# Designing a minibinder against Mini-circle protein

The target is Mini-circle protein from the Terrabacteria group, possibly a single domain of it.

Target sequence: MAATLADLGDDLANRRPDLPGANSAYVIVTHCLGVMEFWGGHVIADRAITRDRDAEFVAHGPVADLISRVRVQRTRLDADLASYDGAAPPRGSLDGRRREGDEEFTRTQGGVLMHIYEELAQHRGHLDLTADLVRKEHP

The binder has 80 residues and starts as: SWRKLLLDIRKEIEKSLSKKERKKVRKKFKQFIELVEYSKKEGINPKRIKESVKYFLYGIFGEKGVELAEKHFKRNPDLD

Here is the predicted structure of the unmutated complex.
């Protein structure tokens, strides 16, 4: 993620492809950080967090700031997993935040961790195409 | 076409899914198919598109998703 942001630079990382509803690379990475913070921090580690999911989808700014946040979030995830027990229930409460279809993966910390990796992989596919498109549209 | 290939893969994945899971998968595929079709239209390298499709399918269906992608790529050599 950080290398892609650095290669794009401030202008391209904040551009949306000319496809209706498409997200910028900045938005995609910001959303991935929110995924890691919520599922890793709150749900696995029961850490106090603040997340505004809607704000992630309008995020913009300098790539240096976002790259710094990526590095911080990686360190946080490592810390959140320090007492990880894949067979144990999640430590954090979902408190009505459970969506349809979330019931199976939220039974254990292992299921939640797999969900994090699946979300990151899914968005990696979006990120790579988005970066290629904006580079081609704005050489 | 990329749309047909991805819809065929989605159908295979749906065989293992509940009604709720199918709804979520269809929404995710719809968004990604549009991005893939647009990428082909814009001339993005087919090798790059294949890599992105594999990442996406890993996120949807794990290693089985990647296996399905490679199987369908082999069956559809016309893809650029």
């Amino acid at each position: 993620m950080a290398a892609t942001l650095a290669d794009l630079g401030d202008d391209l990382a904040n551009r949306r492809p000319d496809l209706p509803g498409a997200n910028s690379a900045y938005v995609i990475v910001t959303h991935c950080l929110g995924v890691m913070e919520f599922w890793g921090g709150h749900v696995i580690a029961d850490r106090a967090i603040t997340r505004d999911r809607d704000a992630e989808f309008v995020a913009h700014g300098p790539v240096a700031d976002l790259i710094s946040r990526v590095r911080v979030q990686r360190t946080r995830l490592d810390a959140d997993l320090a007492s990880y027990d894949g067979a144990a229930p999640p430590r954090g409460s979902l408190d009505g935040r459970r969506r349809e279809g979330d019931e199976e993966f939220t039974r254990t910390q292992g299921g939640v961790l797999m969900h994090i990796y699946e979300e990151l992989a899914q968005h990696r596919g979006h990120l790579d195409l988005t970066a290629d498109l904006v580079r081609k549209e704005h050489p | 076409s990329w749309r047909k290939l991805l819809l065929d893969i989605r159908k295979e994945i749906e065989k293992s899914l509940s009604k709720k899971e199918r709804k979520k998968v269809r929404k995710k595929f719809k968004q990604f198919i549009e991005l893939v079709e647009y990428s082909k239209k814009e001339g993005i390298n087919p090798k790059r598109i294949k890599e992105s499709v594999k990442y996406f399918l890993y996120g949807i269906f794990g290693e089985k998703g990647v296996e399905l992608a490679e199987k369908h790529f082999k069956r559809n050599p016309d893809l650029d």

The target's site centres on a helical stretch from E118 to E137, flanked by loops carrying D18, L19 and E100 to E103. Acidic side chains surround a patch formed by H126, L129 and L133. The binder meets this surface with helices 2 and 3 and the loop between them.

All structures and effects here are computed, not measured, with each outcome reflecting how a predicted interface is rated. Each step makes substitutions in the best binder so far, called the incumbent.

## Step 1

What does I49→P + F56→L + I60→L do in helix 3?

Result: The modelled interface deteriorates sharply, and the binder cannot be placed reliably. Originally F56 rests on the target's Q122, while I49 and I60 graze L129 and Q122. Proline may disrupt the helix, but the three effects cannot be separated.

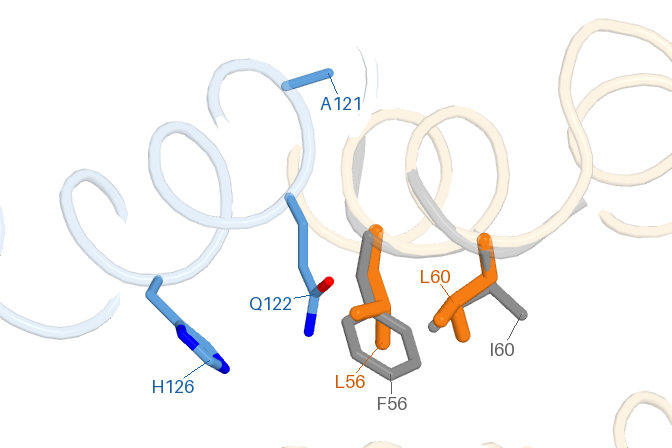
F56→L + I60→L near the target's A121, Q122 and H126, with old side chains gray, new ones orange and target residues blue. The close-ups each come from a single predicted structure, whose polar contacts are dashed; the discussion ignores those that don't recur across predictions.

## Step 2

How does the binder fare with E42→K + D78→E?

Result: The modelled interface improves, and this becomes the incumbent. In helix 2, E42 lies against the target's L133, close to the like-charged E137. Lysine keeps the packing and removes that repulsion. Loop position 78 makes no lasting contact, so K42 is the likelier cause, though untested alone. The gain comes despite binder K24 losing its hydrogen bond to the target's E100 backbone, and binder L35 leaving L19.

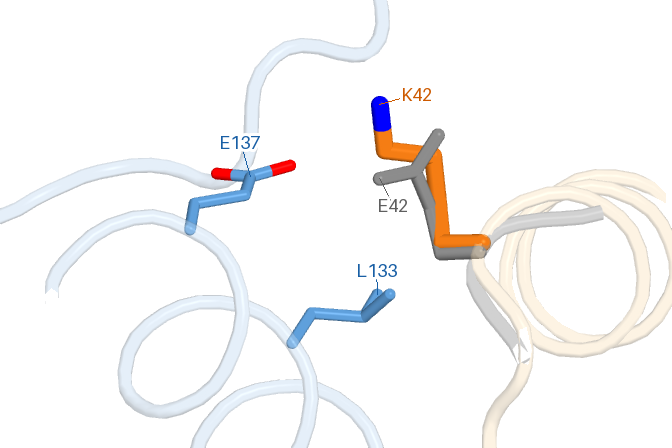
E42→K beside the target's L133 and E137.

## Step 3

What follows from K24→N in helix 2 + S52→W in helix 3?

Result: The pair is predicted to be very harmful, leaving no dependable binding mode. Asparagine lacks the charge for K24's salt bridge to the target's D102. Tryptophan may also be too large where S52 sits against the target's G125 and L129.

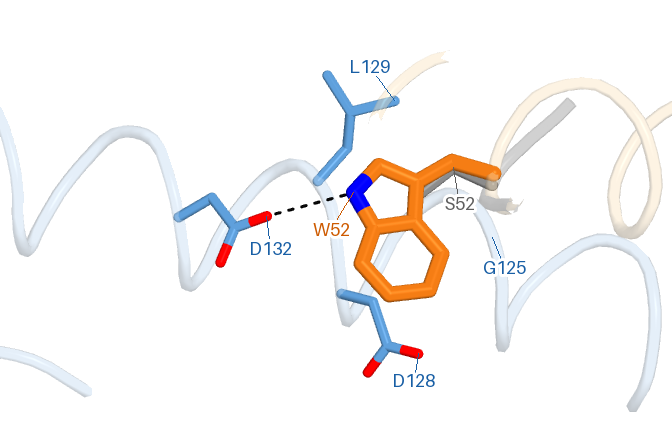
S52→W with the target's G125, D128, L129 and D132.

## Step 4

What is the effect of S39→M, in helix 2?

Result: The modelled interface deteriorates severely, and the binder's position becomes uncertain. Serine only brushes the target's L129 and L133. Methionine might seem a natural partner for leucines, but there is probably too little room for it.

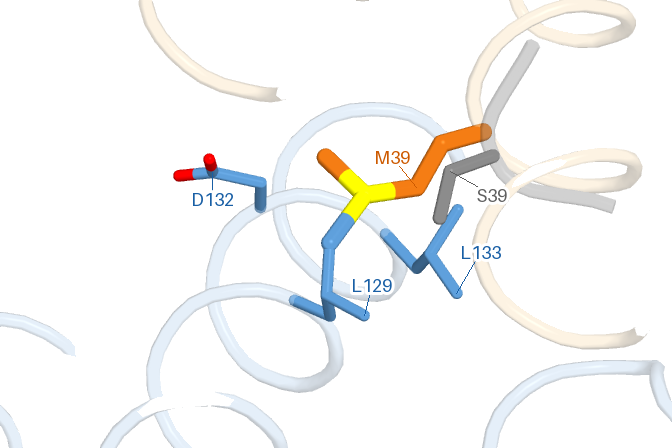
S39→M facing the target's L129, D132 and L133.

## Step 5

How does S39→G + F56→K compare with the incumbent?

Result: It is predicted to be very harmful, with no trustworthy placement on the target. Glycine removes the side chain near the target's L129 and L133 and may loosen helix 2. Lysine replaces the ring resting on the target's Q122 with a flexible, charged chain. Either could be responsible.

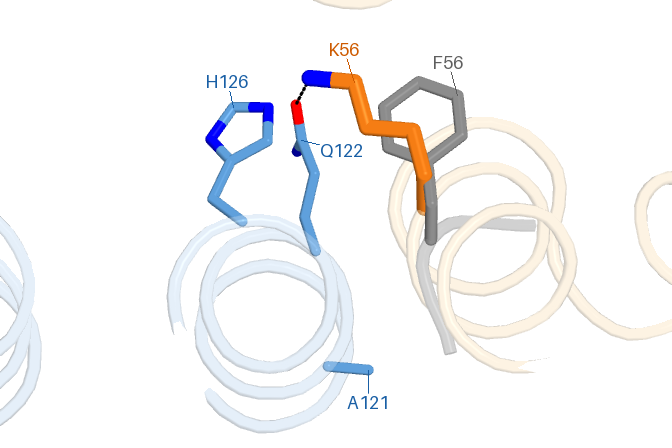
F56→K near the target's A121, Q122 and H126.

## Step 6

What happens with Y38→H, in helix 2?

Result: The substitution is predicted to be helpful and joins the incumbent. Like tyrosine, histidine packs against the target's D18, L19 and L133 and hydrogen-bonds to E137. It adds a hydrogen bond to the D18 backbone, and binder K42 now touches E137. The compact polar ring seems well suited to bridging the target's loop and helix.

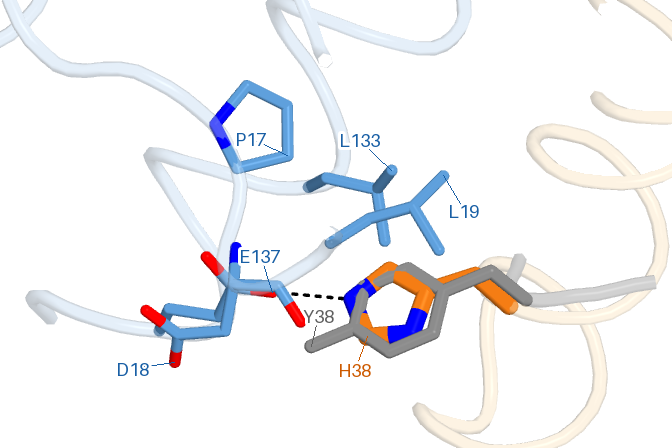
Y38→H among the target's D18, L19, L133 and E137.

## Step 7

What does S52→E do in helix 3?

Result: The modelled interface deteriorates sharply. Glutamate keeps serine's contacts with the target's G125 and L129 but also reaches D128, bringing negative charges together. Binder I44 loses contact with the target's L133. Repulsion and extra bulk are both plausible causes.

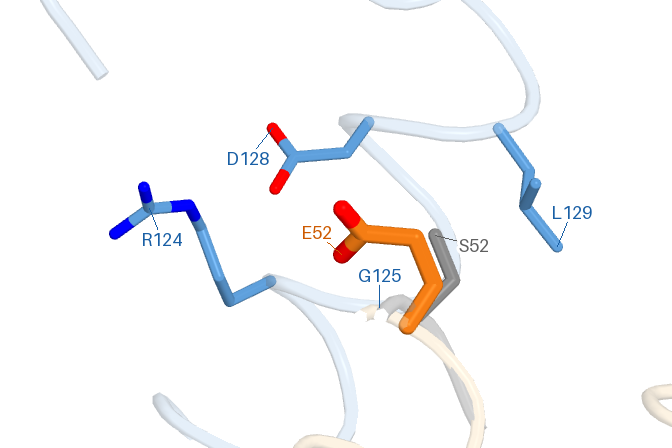
S52→E beside the target's G125, D128 and L129.

## Step 8

How does F56→L fare on its own?

Result: It is predicted to be harmful. Leucine still meets the target's Q122, but binder K28 loses its salt bridge to the target's E119. A broad aromatic ring may hold this region in place better. The loss is milder than in step 1, suggesting that the other substitutions there contribute.

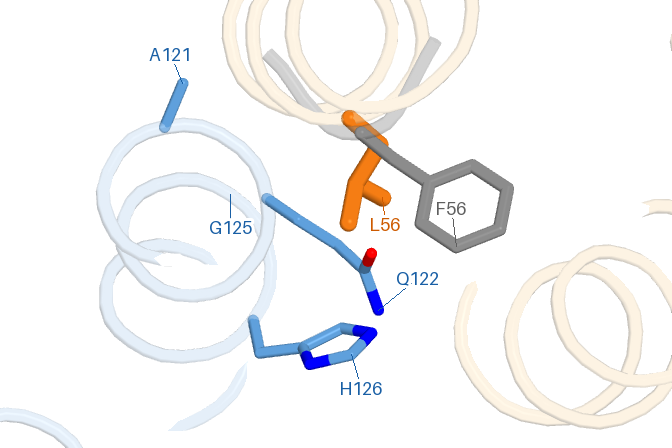
F56→L near the target's Q122, G125 and H126.

## Step 9

What comes of K20→F + F32→T, both in helix 2?

Result: The pair is predicted to be harmless but brings no gain, so the incumbent stays. Position 20 trades a hydrogen bond to the target's R99 backbone for packing on E100 and G101. Position 32 trades packing on the target's G125, H126 and L129 for a hydrogen bond to H126. Binder L35, V36 and F56 gain contacts with L19, L129 and H126 respectively, perhaps compensating for the missing ring.

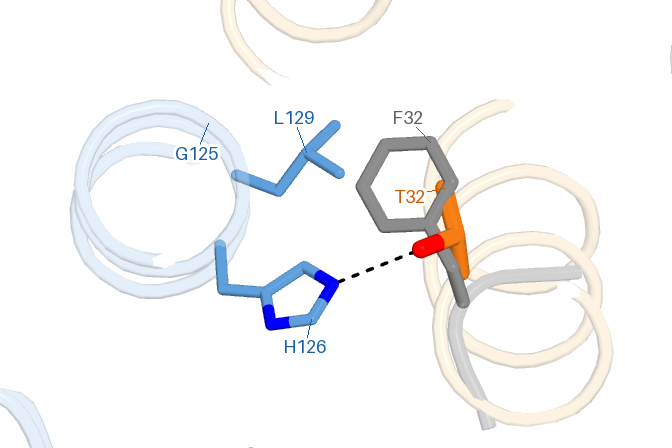
F32→T with the target's G125, H126 and L129.

## Step 10

What is the effect of S39→A + K42→R + S52→L?

Result: The modelled interface deteriorates. Yet A39 packs more closely on the target's L129 and L133, and R42 adds a salt bridge to E137 while keeping the one K42 now makes to D18. Binder L35, Y55 and I60 also gain contacts. L52, however, leaves the target's G125 for D128. Crowding there would fit steps 3 and 7, but the contacts do not settle the cause.

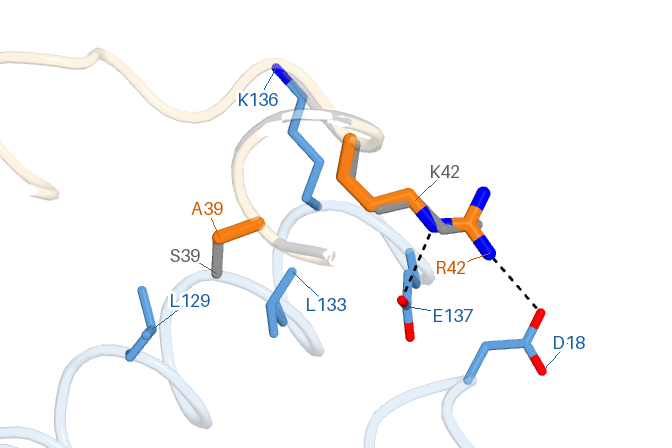
K42→R + S39→A near the target's D18, L129, L133 and E137.

## Step 11

How does the design respond to S39→N + I44→Y?

Result: These substitutions are predicted to be very harmful, and no reliable complex emerges. In the connecting loop, I44 nestles against the target's D132, L133 and K136. Tyrosine may overfill that space, while asparagine enlarges position 39 beside the target's leucines.

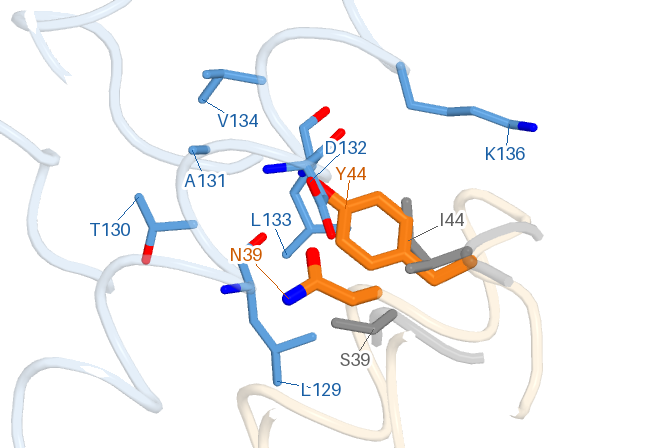
I44→Y + S39→N overlaid on the incumbent's pose, with the target's L129, D132, L133 and K136.

## Step 12

What does K20→V + F32→W + S39→D do to helix 2's interface?

Result: The modelled interface deteriorates drastically, with the binder's placement unresolved. Valine cannot make K20's side-chain hydrogen bond to the target's R99 backbone. Tryptophan adds bulk against G125, H126 and L129, and aspartate puts charge beside the target's leucines. Any of these could contribute.

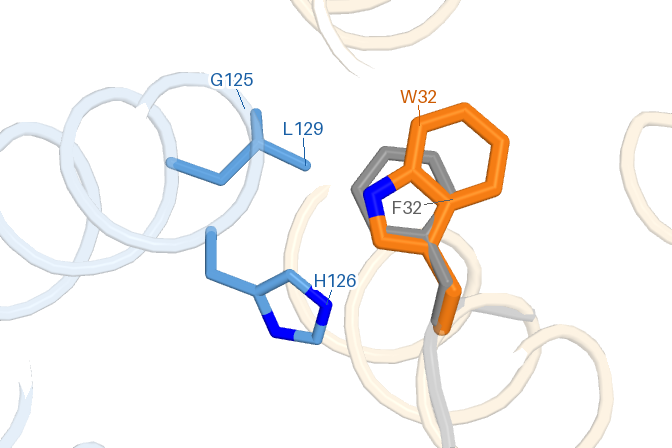
F32→W overlaid on the incumbent's pose, with the target's G125, H126 and L129.

## Step 13

What follows from S52→A + Y55→H, both in helix 3?

Result: The modelled interface improves, and both carry forward. The partners are unchanged, so contacts alone do not explain the gain: A52 lies on the target's G125 and L129, and H55 on R124. Alanine is small, nonpolar and favors helices, which plausibly suits a close approach to glycine, but neither substitution is isolated.

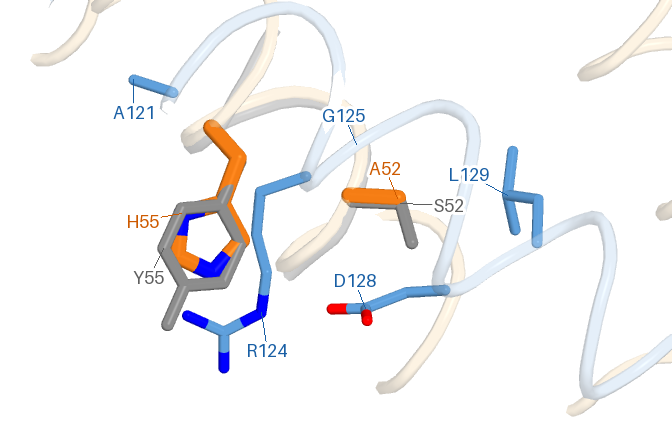
Y55→H + S52→A near the target's R124, G125 and L129.

## Step 14

How does V36→A + G43→L + H55→I compare?

Result: The combination is predicted to be very harmful. Positions 36 and 43 still only skim the target's L129 and K136. I55 keeps contact with R124 and reaches A121, which binder Y58 no longer touches. These modest shifts hardly explain the loss, and replacing the loop glycine may strain the binder's turn.

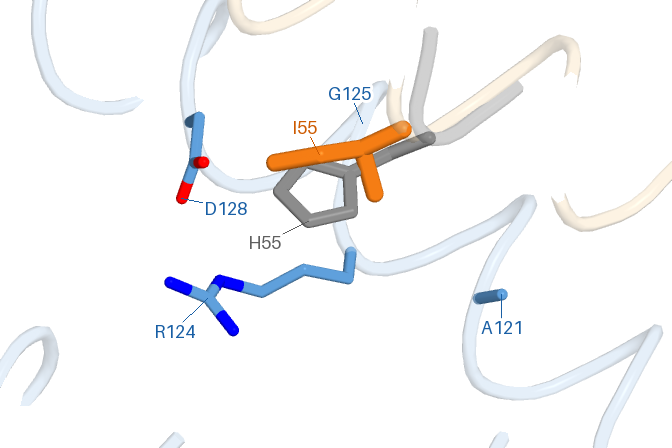
H55→I beside the target's A121 and R124.

## Step 15

What happens to helix 3's contacts with F56→W + Y58→L + F61→G?

Result: The modelled interface improves, giving a new incumbent. W56 keeps phenylalanine's contact with the target's Q122 and adds packing and a hydrogen bond to H126. L58 still touches A121, and position 61 has no persistent partner. The target's Q122 gains hydrogen bonds from binder K28 and the G59 backbone, plus packing from I60, while binder F32 leaves G125. Tryptophan's larger ring and its NH offer an explanation, though the three substitutions share the credit.

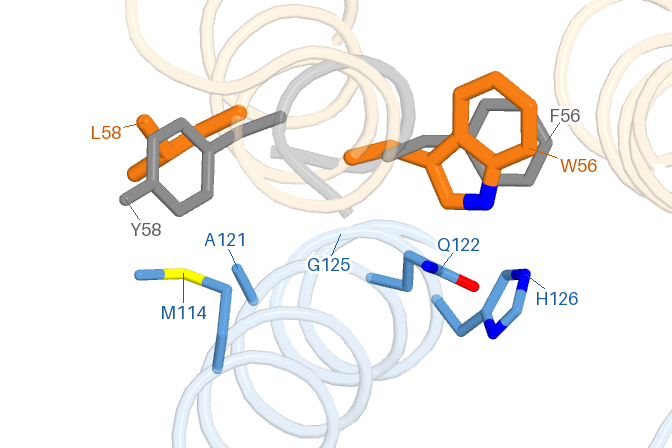
F56→W + Y58→L with the target's A121, Q122 and H126.

## Step 16

What is the effect of I60→L alone?

Result: It is predicted to be harmful. Isoleucine sits against the target's Q122, whereas leucine hardly reaches it. The two are the same size, so the position of the branch probably matters.

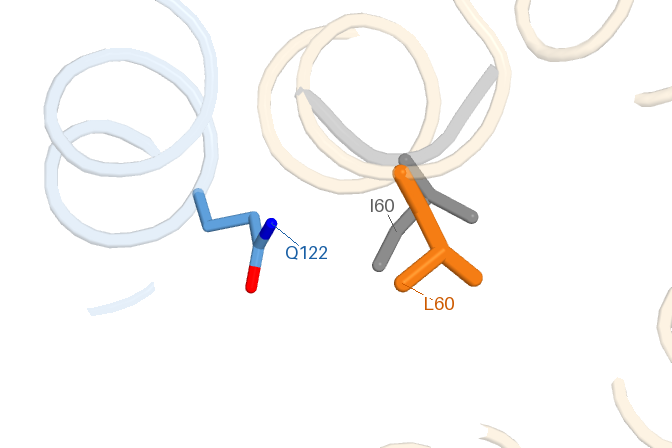
I60→L beside the target's Q122.

## Step 17

How does the binder fare with K20→Y + E34→L + I60→K?

Result: The modelled interface deteriorates sharply. Y20 packs on the target's E100 and G101 and hydrogen-bonds to the E100 backbone, but forfeits K20's current salt bridge to E103. Position 34 stays marginal to L19. K60 touches and hydrogen-bonds to the target's Q122, while binder K28 and G59 lose their bonds to it and K42 loses its bridge to D18. The new bonds apparently fail to replace that network.

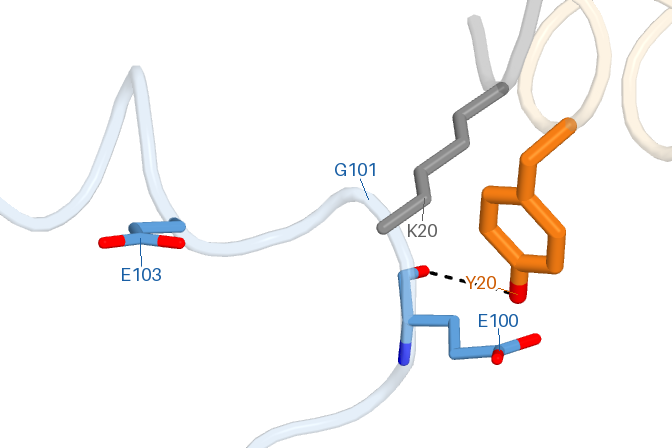
K20→Y near the target's E100, G101 and E103.

## Step 18

What comes of H38→K + H55→N + W56→F?

Result: The set is predicted to be harmful. K38 gains a salt bridge to the target's D18 but gives up L19 and E137, while binder K42 loses its D18 bridge and E137 contact. N55 only grazes the target's R124, and F56 cannot hydrogen-bond to H126. Binder I44 also leaves L133. New contacts from binder K20, K24 and F32 seem insufficient to compensate.

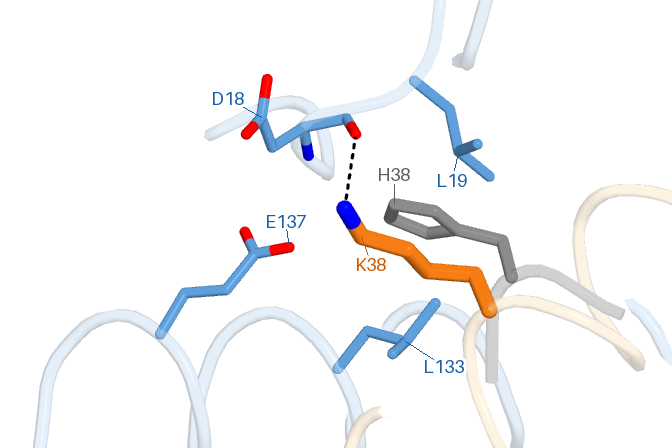
H38→K among the target's D18, L19, L133 and E137.

## The best design

The step 15 design is the best overall, with a confidently modelled interface that improves greatly on the start. It carries Y38→H + E42→K + S52→A + Y55→H + F56→W + Y58→L + F61→G + D78→E.

Final sequence: SWRKLLLDIRKEIEKSLSKKERKKVRKKFKQFIELVEHSKKKGINPKRIKEAVKHWLLGIGGEKGVELAEKHFKRNPELD

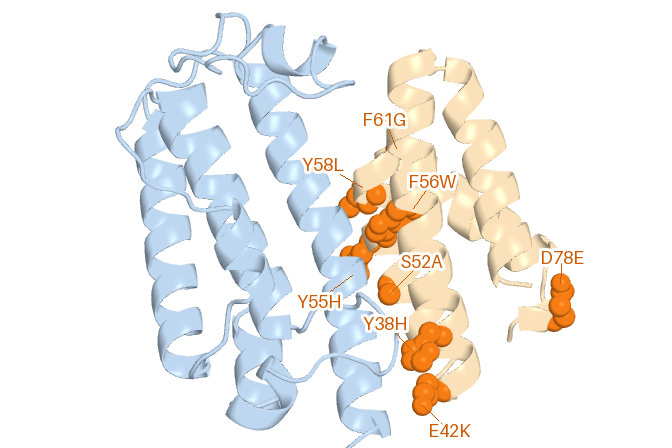
The final complex, with the target pale blue, the binder pale orange and side chains that differ from the start as orange spheres.

## What this target wants

The predictions favor a nonpolar centre with a positively charged rim. Binder F32, L35, I44 and A52 cover the target's patch around H126, L129 and L133, although threonine at 32 is tolerated alongside F20. Binder K20, K24, K28, K42 and R48 pair with the target's E103, D102, E119, D18 and D132 respectively.

Histidine at binder position 38, linking the target's D18 and E137, is the one gain shown in isolation. Position 56 favors an aromatic ring, with tryptophan in the best design, and 60 favors isoleucine over leucine against the target's Q122. Binder H55 and L58 rest on R124 and A121.

The predictions favor keeping positions 39 and 52 small, and avoiding acidic side chains near the target's D128 and E137. They also caution against glycine at 39, proline at 49 and replacing G43 or I44, though these are tested only in combinations. An added contact is not enough if it disturbs the packing and hydrogen bonds already in place.